# Side-chain swaps in a minibinder against ribosomal protein eS4

A methionine, set in a proline-rich loop near the target's C-terminus, marked the site studied here. The target was small ribosomal subunit protein eS4 from the TACK group of archaea, and the binder was a 66-residue, two-helix minibinder. All structures and binding outcomes were predicted by computer, not measured.

Target sequence: MGRSTVQKRLSAPRVYAVPRKPRHGRFLTKVGPGPHPKELGIDLVTLLRDYLRSVSNAREALYVLKNRYLLVDGVVRTEKSFPVGLMDVIEVAREGKVYRMVPAVGRLLHPAPIPDSEKGLKISMIRSKVTVPGGRVQLGTHDGRSFLVDDPDAYFVGDSLLIKVPSQEIVSRIPLEEGTTALVIGGERLSSLGKVVRVIPGSFSVRPAVELEIGQERVLVPKELAMPVGMPEPPVTVRWVE

Starting binder: NQQEEEEAALKISYIIAAWNALVALKAFMKKQGYSKEEIRKYRKKLLKELRKIYEKMLEELRRRNQ

Folding the sequences together gives this model.
Amino acid sequence: MGRSTVQKRLSAPRVYAVPRKPRHGRFLTKVGPGPHPKELGIDLVTLLRDYLRSVSNAREALYVLKNRYLLVDGVVRTEKSFPVGLMDVIEVAREGKVYRMVPAVGRLLHPAPIPDSEKGLKISMIRSKVTVPGGRVQLGTHDGRSFLVDDPDAYFVGDSLLIKVPSQEIVSRIPLEEGTTALVIGGERLSSLGKVVRVIPGSFSVRPAVELEIGQERVLVPKELAMPVGMPEPPVTVRWVE
Amino acid sequence: NQQEEEEAALKISYIIAAWNALVALKAFMKKQGYSKEEIRKYRKKLLKELRKIYEKMLEELRRRNQ
């Protein structure tokens, strides 16, 4: 069965930070299959036109994609429906500009300019951990990556990985534990950085949480929204401050 | 600009080296039977010393680019 490549602006997932009165009608490109779920990613036309403002309209965005000028995590992407999301590295080749999609106050995705030294690195948060045949462990990350590792006790859901892109080599693990710096990736405190004070395990009736020290304030954040980004200092840009 | 790129690269290298050192220190001390509090104390001390080295390297980098 075929699927539509467009969606209405008013029904687009809330991650889309687009004008209510669109310059190009009532429709946006629909996010297709890819590494970010549709609720947490944006399509490449919206990225180029509305976020980066590298082009004025969809036709110009398609020209950029067709000519292979856009890299996501070091890989040329030409499919307009390809999803881009949190921590993705965006390079527009002809312009020499490099961005990271990071949270800002009130929005999950903002294209923060980054130095070239950062473009080969990203932080990916572990969302799943399963044993596969042969006793090895497969990790799944928030950006749709899979890692096969040997030690079942080395990595846990809620930890982050510092990885190279496009190679996907693991550089370091950033554990979710006391003393690490976590980024809030959703909810009321979106884009805040805090020091992990403690990790609170859940129970049948209580969801797991992380207590963060943000400034002089201590707050509880759902564990799935506390992304470890530093021990204590992040090595790359992880948020945007207006 | 070139100076900003060099400083960013130095900072990234320092941070990754510091993380790997902190992980190695914890693994070693845990195997030797040190308490959680002792490990936290020594990691804090190690991080302070690594920060001093980084700041000296940063000053030297800036001096060379004048």

Binder helix 1 ran from a short target helix (Asp116 to Glu118) across a strand surface (Leu162 and Val171 to Ile174), beside the loop carrying Met231. Helix 2 met this loop and the target's Glu177 and Glu178. Each variant was built on, and compared with, the best design so far, called the template.

## Helix 1 and the flanking salt bridges

The swap p.Ser13Ala changed a helix 1 residue that had no steady contact with the target. The predicted binding call was essentially no change. Alanine made no lasting contact either, consistent with a position outside the interface, and the template kept its serine.

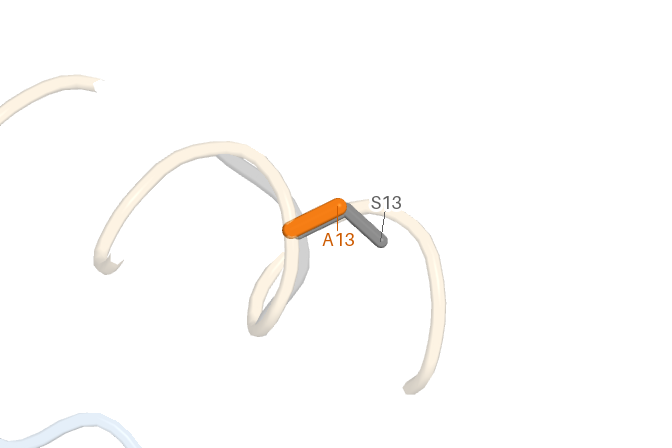
Close-up of p.Ser13Ala, with the old side chain gray and the new one orange; target residues, blue in these views, are too distant to appear. Each close-up shows one of several predicted models, with close polar atoms joined by dashes; only those that persist from model to model count as bonds in the text.

In p.Ile15Thr, the outgoing isoleucine had packed against the target's Glu233 and Pro235. Predicted binding improved, and the variant became the template. Threonine kept only the Pro235 contact, while the binder's Glu5 gained hydrogen bonds to the target's Ser117. The smaller side chain may have let this version of the helix settle more favorably.

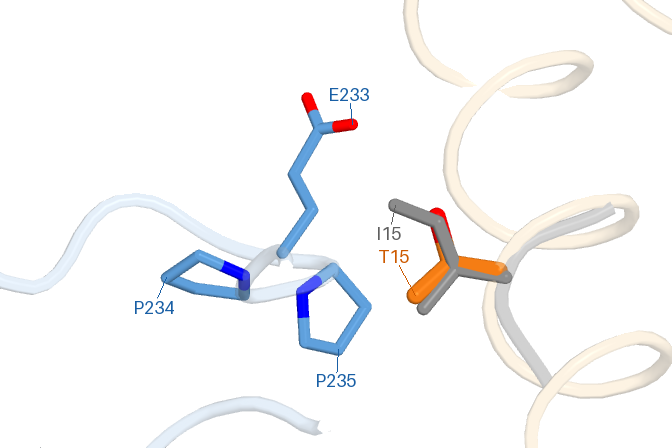
The p.Ile15Thr swap beside target Glu233, Pro234 and Pro235.

The next variant combined p.Ile12Leu, p.Arg40Lys and p.Arg43Asp. Ile12 had rested on the target's Ser117, Glu118 and Leu121, while Arg40 and Arg43 in helix 2 had formed salt bridges with Glu178 and Glu177, respectively. The model suggested that these swaps severely hindered recognition, and they were discarded. The binder could not be placed reliably. An aspartate facing Glu177 could have turned attraction into repulsion, but no swap was tested alone.

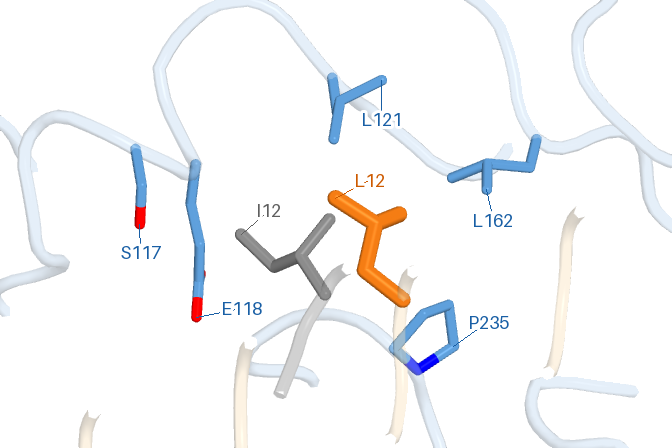
The p.Ile12Leu swap with target Ser117, Glu118, Leu121, Leu162 and Pro235.

The swap p.Lys26His replaced the helix 1 lysine that paired with the target's Glu177. Once it was made, the predicted interaction was badly undermined, so Lys26 stayed. Histidine held no steady contact. Being shorter and mostly uncharged at neutral pH, it probably could not sustain the salt bridge.

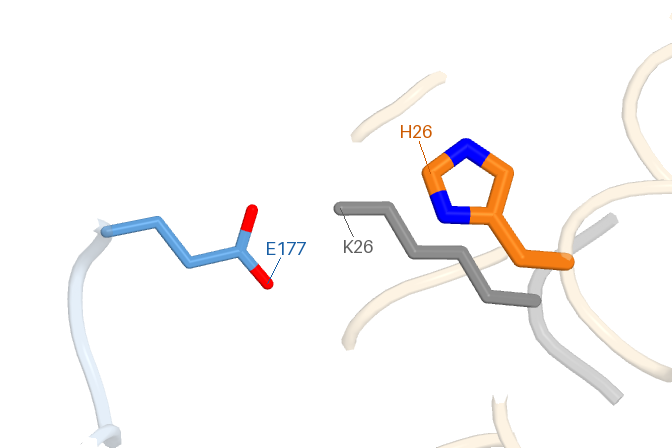
The p.Lys26His swap near target Glu177.

With p.Trp19Ser, helix 1 exchanged a tryptophan that had covered the target's Leu162, Ser172, Ile174, Gly230, Met231 and Pro235 and hydrogen-bonded to the Met231 backbone. Weaker binding was computed, and the template was unchanged. Serine bonded to the Arg173 backbone, and the binder shifted. Helix 2 gained contacts, including a salt bridge from Lys44 to the target's Glu178, but the binder's Glu5, Ile12 and Ile16 each lost one. Serine was perhaps too small to keep this position tied to Met231.

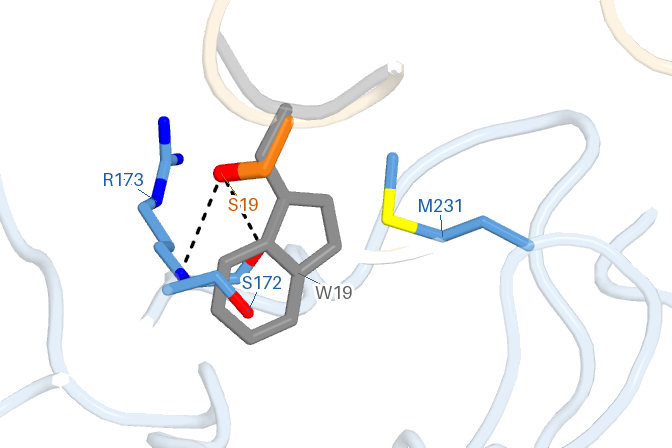
The p.Trp19Ser swap with target Ser172, Arg173 and Met231, the old binder laid onto the new pose.

## The N-terminal half of helix 1

The binder's Glu5, changed in p.Glu5Arg, had packed against the target's Pro115 and Asp116 and hydrogen-bonded to Ser117 and the backbone of Asp116 and Ser117, despite sharing a negative charge with Asp116. The variant sharply reduced predicted binding and was dropped. No dependable arrangement of the complex emerged. Backbone NH groups at the start of a helix suit a carboxylate, so accepting hydrogen bonds there probably mattered more than complementing the charge of Asp116.

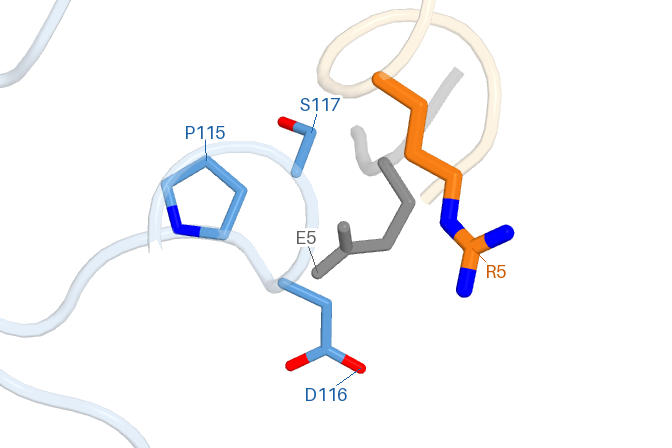
The p.Glu5Arg swap with target Pro115, Asp116 and Ser117.

Another variant joined p.Glu5Val, p.Ile16Leu and p.Arg43Tyr. Glu5 had bonded to the short target helix, Ile16 had packed against the target's Leu162 and Val171, and Arg43 had paired with Glu177. The predicted call was a large loss, and none was kept. The binder's position was uncertain. Valine cannot make the glutamate's side-chain bonds and tyrosine lacks arginine's charge, but their effects could not be separated from that of the leucine.

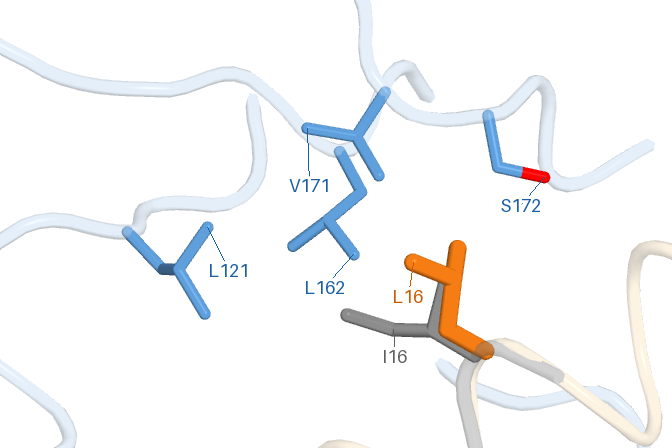
The p.Ile16Leu swap with target Leu121, Leu162, Val171 and Ser172, the variant laid onto the earlier design's pose.

The swaps p.Glu5Tyr, p.Ala8Ser and p.Asn20Thr were made together. Besides Glu5 with its hydrogen bonds, they replaced an alanine lying against the target's Pro115 and an asparagine that grazed Ser172. Predicted binding deteriorated greatly, and the template stood. Tyr5 leaned on the target's Ser117, Ser8 hydrogen-bonded to it, and Thr20 had no steady partner. The binder's Arg51 also lost its salt bridge to Glu233. The new contacts apparently did not make up for those removed.

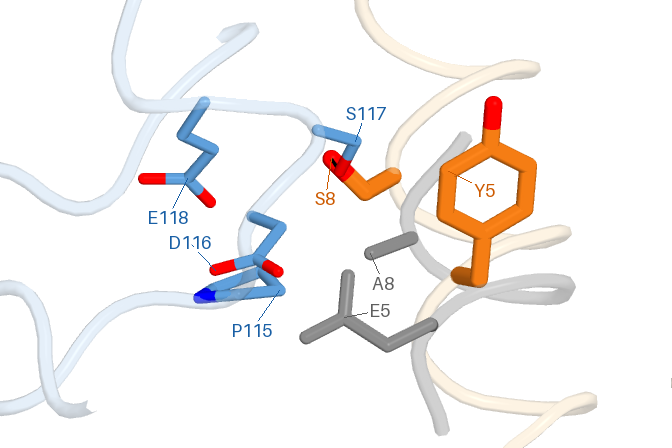
The p.Glu5Tyr and p.Ala8Ser swaps with target Pro115, Asp116, Ser117 and Glu118.

On its own, p.Glu5Phe put an aromatic ring in place of the carboxylate bonded to the target's Asp116 and Ser117. The model indicated much poorer recognition, so Glu5 was retained. It gave no trustworthy placement of the binder. Removing the like charge beside Asp116 again brought no benefit, presumably because the hydrogen bonds went with it.

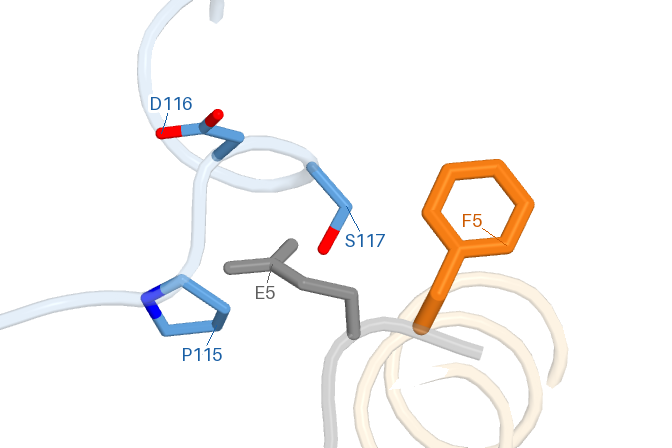
The p.Glu5Phe swap with target Pro115, Asp116 and Ser117.

A further variant carried p.Ala9Asp, p.Lys11Gln and p.Thr15Met. Ala9 had brushed the target's Ser117, Lys11 had packed and formed a salt bridge with Glu233, and Thr15 had touched Pro235. With these swaps, the modelled interaction was strongly undermined, and they were set aside. The complex had no reliable geometry. Added negative charge near an acidic surface, the missing salt bridge or the longer methionine could each have contributed.

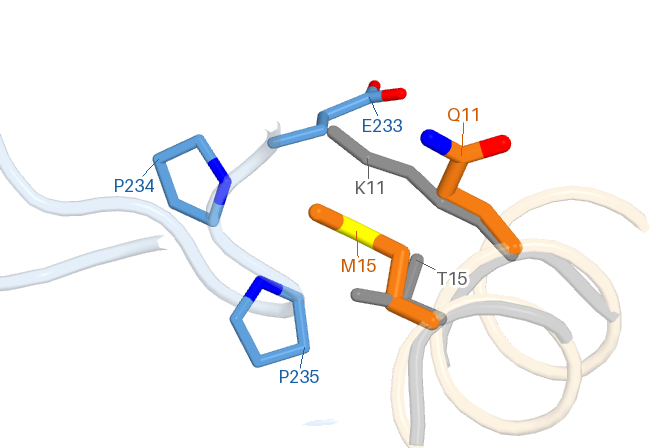
The p.Thr15Met and p.Lys11Gln swaps with target Glu233, Pro234 and Pro235, the variant laid onto the earlier design's pose.

## Between the target strand and the Met231 loop

The swap p.Trp19Asn replaced the tryptophan that spanned the target's strand surface and bonded to the Met231 backbone. Much tighter binding was computed, and this variant became the template. Asparagine hydrogen-bonded to the backbones of both Arg173 and Met231, packed against Met231 and added a main-chain bond to it. Nearby, the binder's Asn20 now bonded to Ser172, Leu22 met Met231, and Val23 met Pro175. The compact amide probably let the helix lie closer while linking strand and loop, which serine had not done.

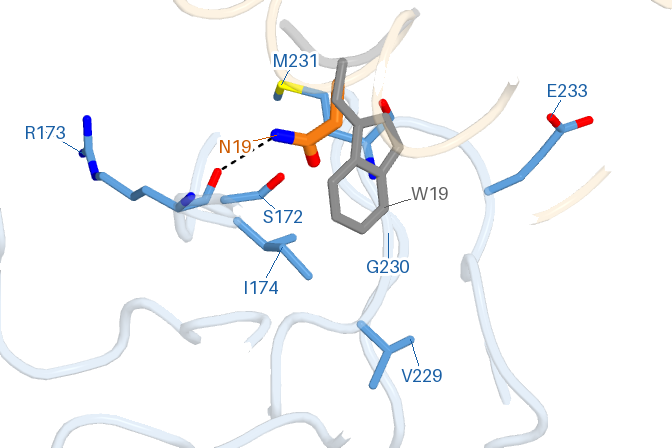
The p.Trp19Asn swap with target residues including Ser172, Arg173, Ile174 and Met231.

Next, p.Asn20Val changed the neighboring asparagine, by then hydrogen-bonded to the target's Ser172. The variant greatly reduced predicted binding, and Asn20 was kept. Valine formed no persistent contact. Its side chain cannot hydrogen-bond and is less suited to a helix, either of which may have contributed.

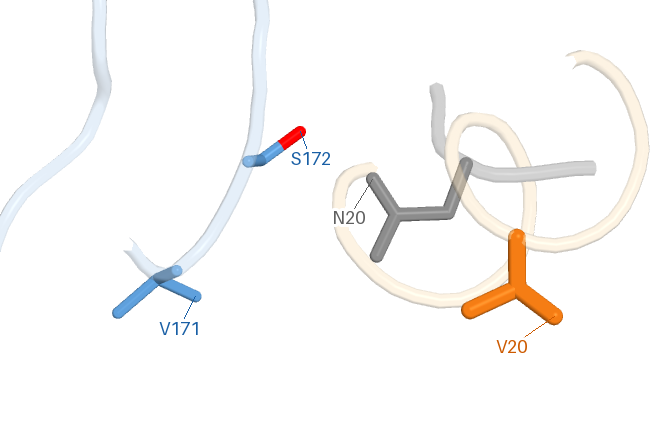
The p.Asn20Val swap near target Val171 and Ser172.

## Along the length of the binder

One variant combined p.Ser13Ala, p.Thr15Ile and p.Asn65Tyr. Thr15 had been lying against the target's Pro234 and Pro235, whereas neither Ser13 nor Asn65, at the end of helix 2, had a steady contact. The predicted call was a gain, and all three swaps entered the template. The restored isoleucine packed against Pro232, Glu233 and Pro235, while Ala13 and Tyr65 remained out of steady contact. Isoleucine may have fitted better once Asn19 had replaced tryptophan, although its contribution was not isolated.

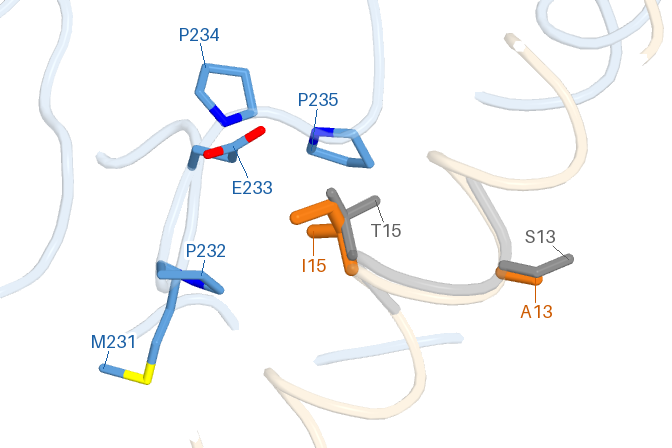
The p.Thr15Ile and p.Ser13Ala swaps, with target residues Met231 to Pro235.

The swaps p.Glu5Asp, p.Ala9Phe and p.Ile16Val involved the glutamate bonded to the short target helix, the alanine skimming Ser117, and the isoleucine on Leu162 and Val171. Predicted binding declined, and they were not adopted. Asp5 and Phe9 made only glancing contacts, and Val16 reached Val171 alone. The binder's Ala8 lost Pro115, Ile15 traded Pro232 for Pro234, and Arg43 gained Met231. The shorter side chains at positions 5 and 16 may have fallen short of their partners.

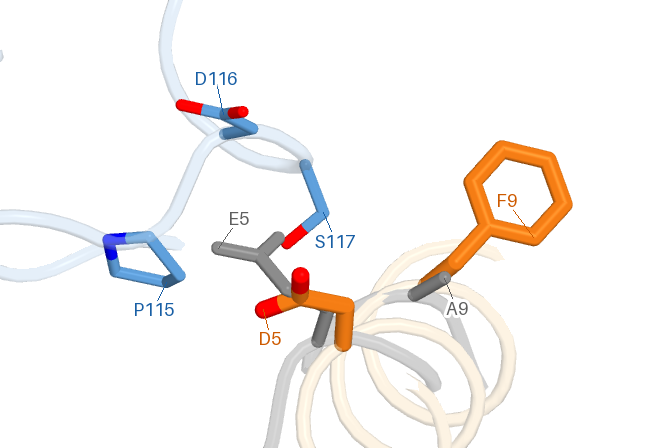
The p.Glu5Asp and p.Ala9Phe swaps with target Pro115, Asp116 and Ser117.

In the variant with p.Glu5Ser, p.Ile15Met and p.Asn20Ser, the outgoing residues had bonded to the short target helix, packed against the proline-rich loop, and bonded to Ser172 and the Val171 backbone, respectively. The model suggested that recognition was severely hindered, and the template was retained. No credible docking arrangement was found. Shortening two hydrogen-bonding side chains was a plausible cause, though the methionine could also have played a part.

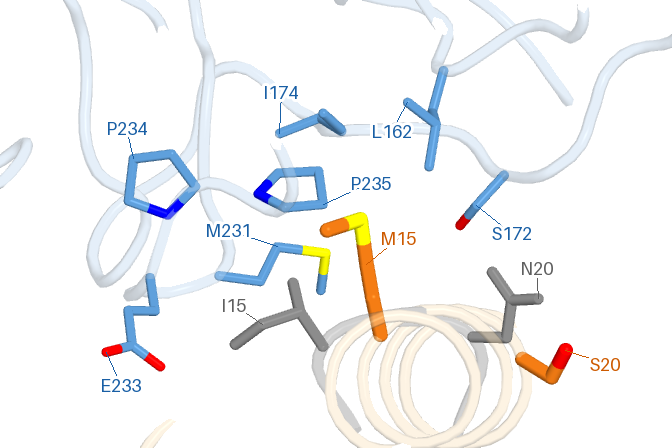
The p.Ile15Met and p.Asn20Ser swaps with target residues including Ser172, Ile174, Met231 and Pro235.

## The interface as a whole

The best design differed from the start by p.Ser13Ala, p.Trp19Asn and p.Asn65Tyr, with position 15 back to isoleucine. It was predicted to bind far better than the starting binder, through a confidently modelled interface.

Final binder: NQQEEEEAALKIAYIIAANNALVALKAFMKKQGYSKEEIRKYRKKLLKELRKIYEKMLEELRRRYQ

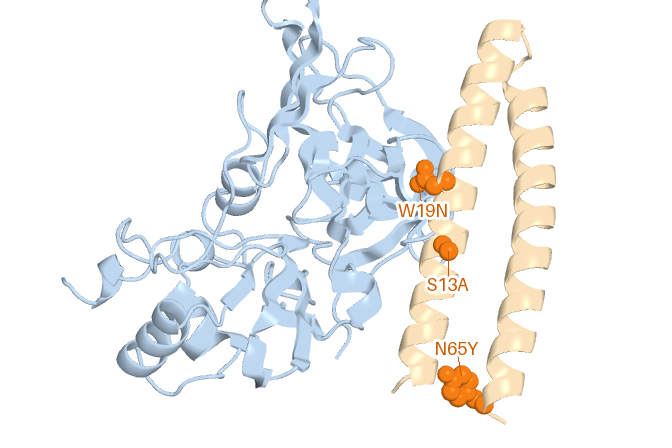
The final complex, with the target pale blue, the binder pale orange and side chains that differ from the start as orange spheres.

The predictions favored hydrogen-bonding side chains of the right length on binder helix 1: Glu5 at the target's Asp116 and Ser117, Asn19 between Arg173 and Met231, and Asn20 at Val171 and Ser172. Around them lay nonpolar packing, with Ala8 on Pro115, Ile12 on Leu121, Ile16 on Leu162 and Val171, Val23 on Pro175, and Ile15, Leu22 and Leu47 on the Met231 loop. The preference between isoleucine and threonine at position 15 appeared to depend on context. Long, positive side chains suited the acidic edge, with the binder's Lys26 and Arg43 facing Glu177 and Arg40 facing Glu178, although only Lys26 was tested alone.

The predictions argued against replacing Glu5, even to relieve its like charge with Asp116, and against valine at position 20 or histidine at position 26. At position 19, they favored a compact amide over both a bulky tryptophan and a short serine.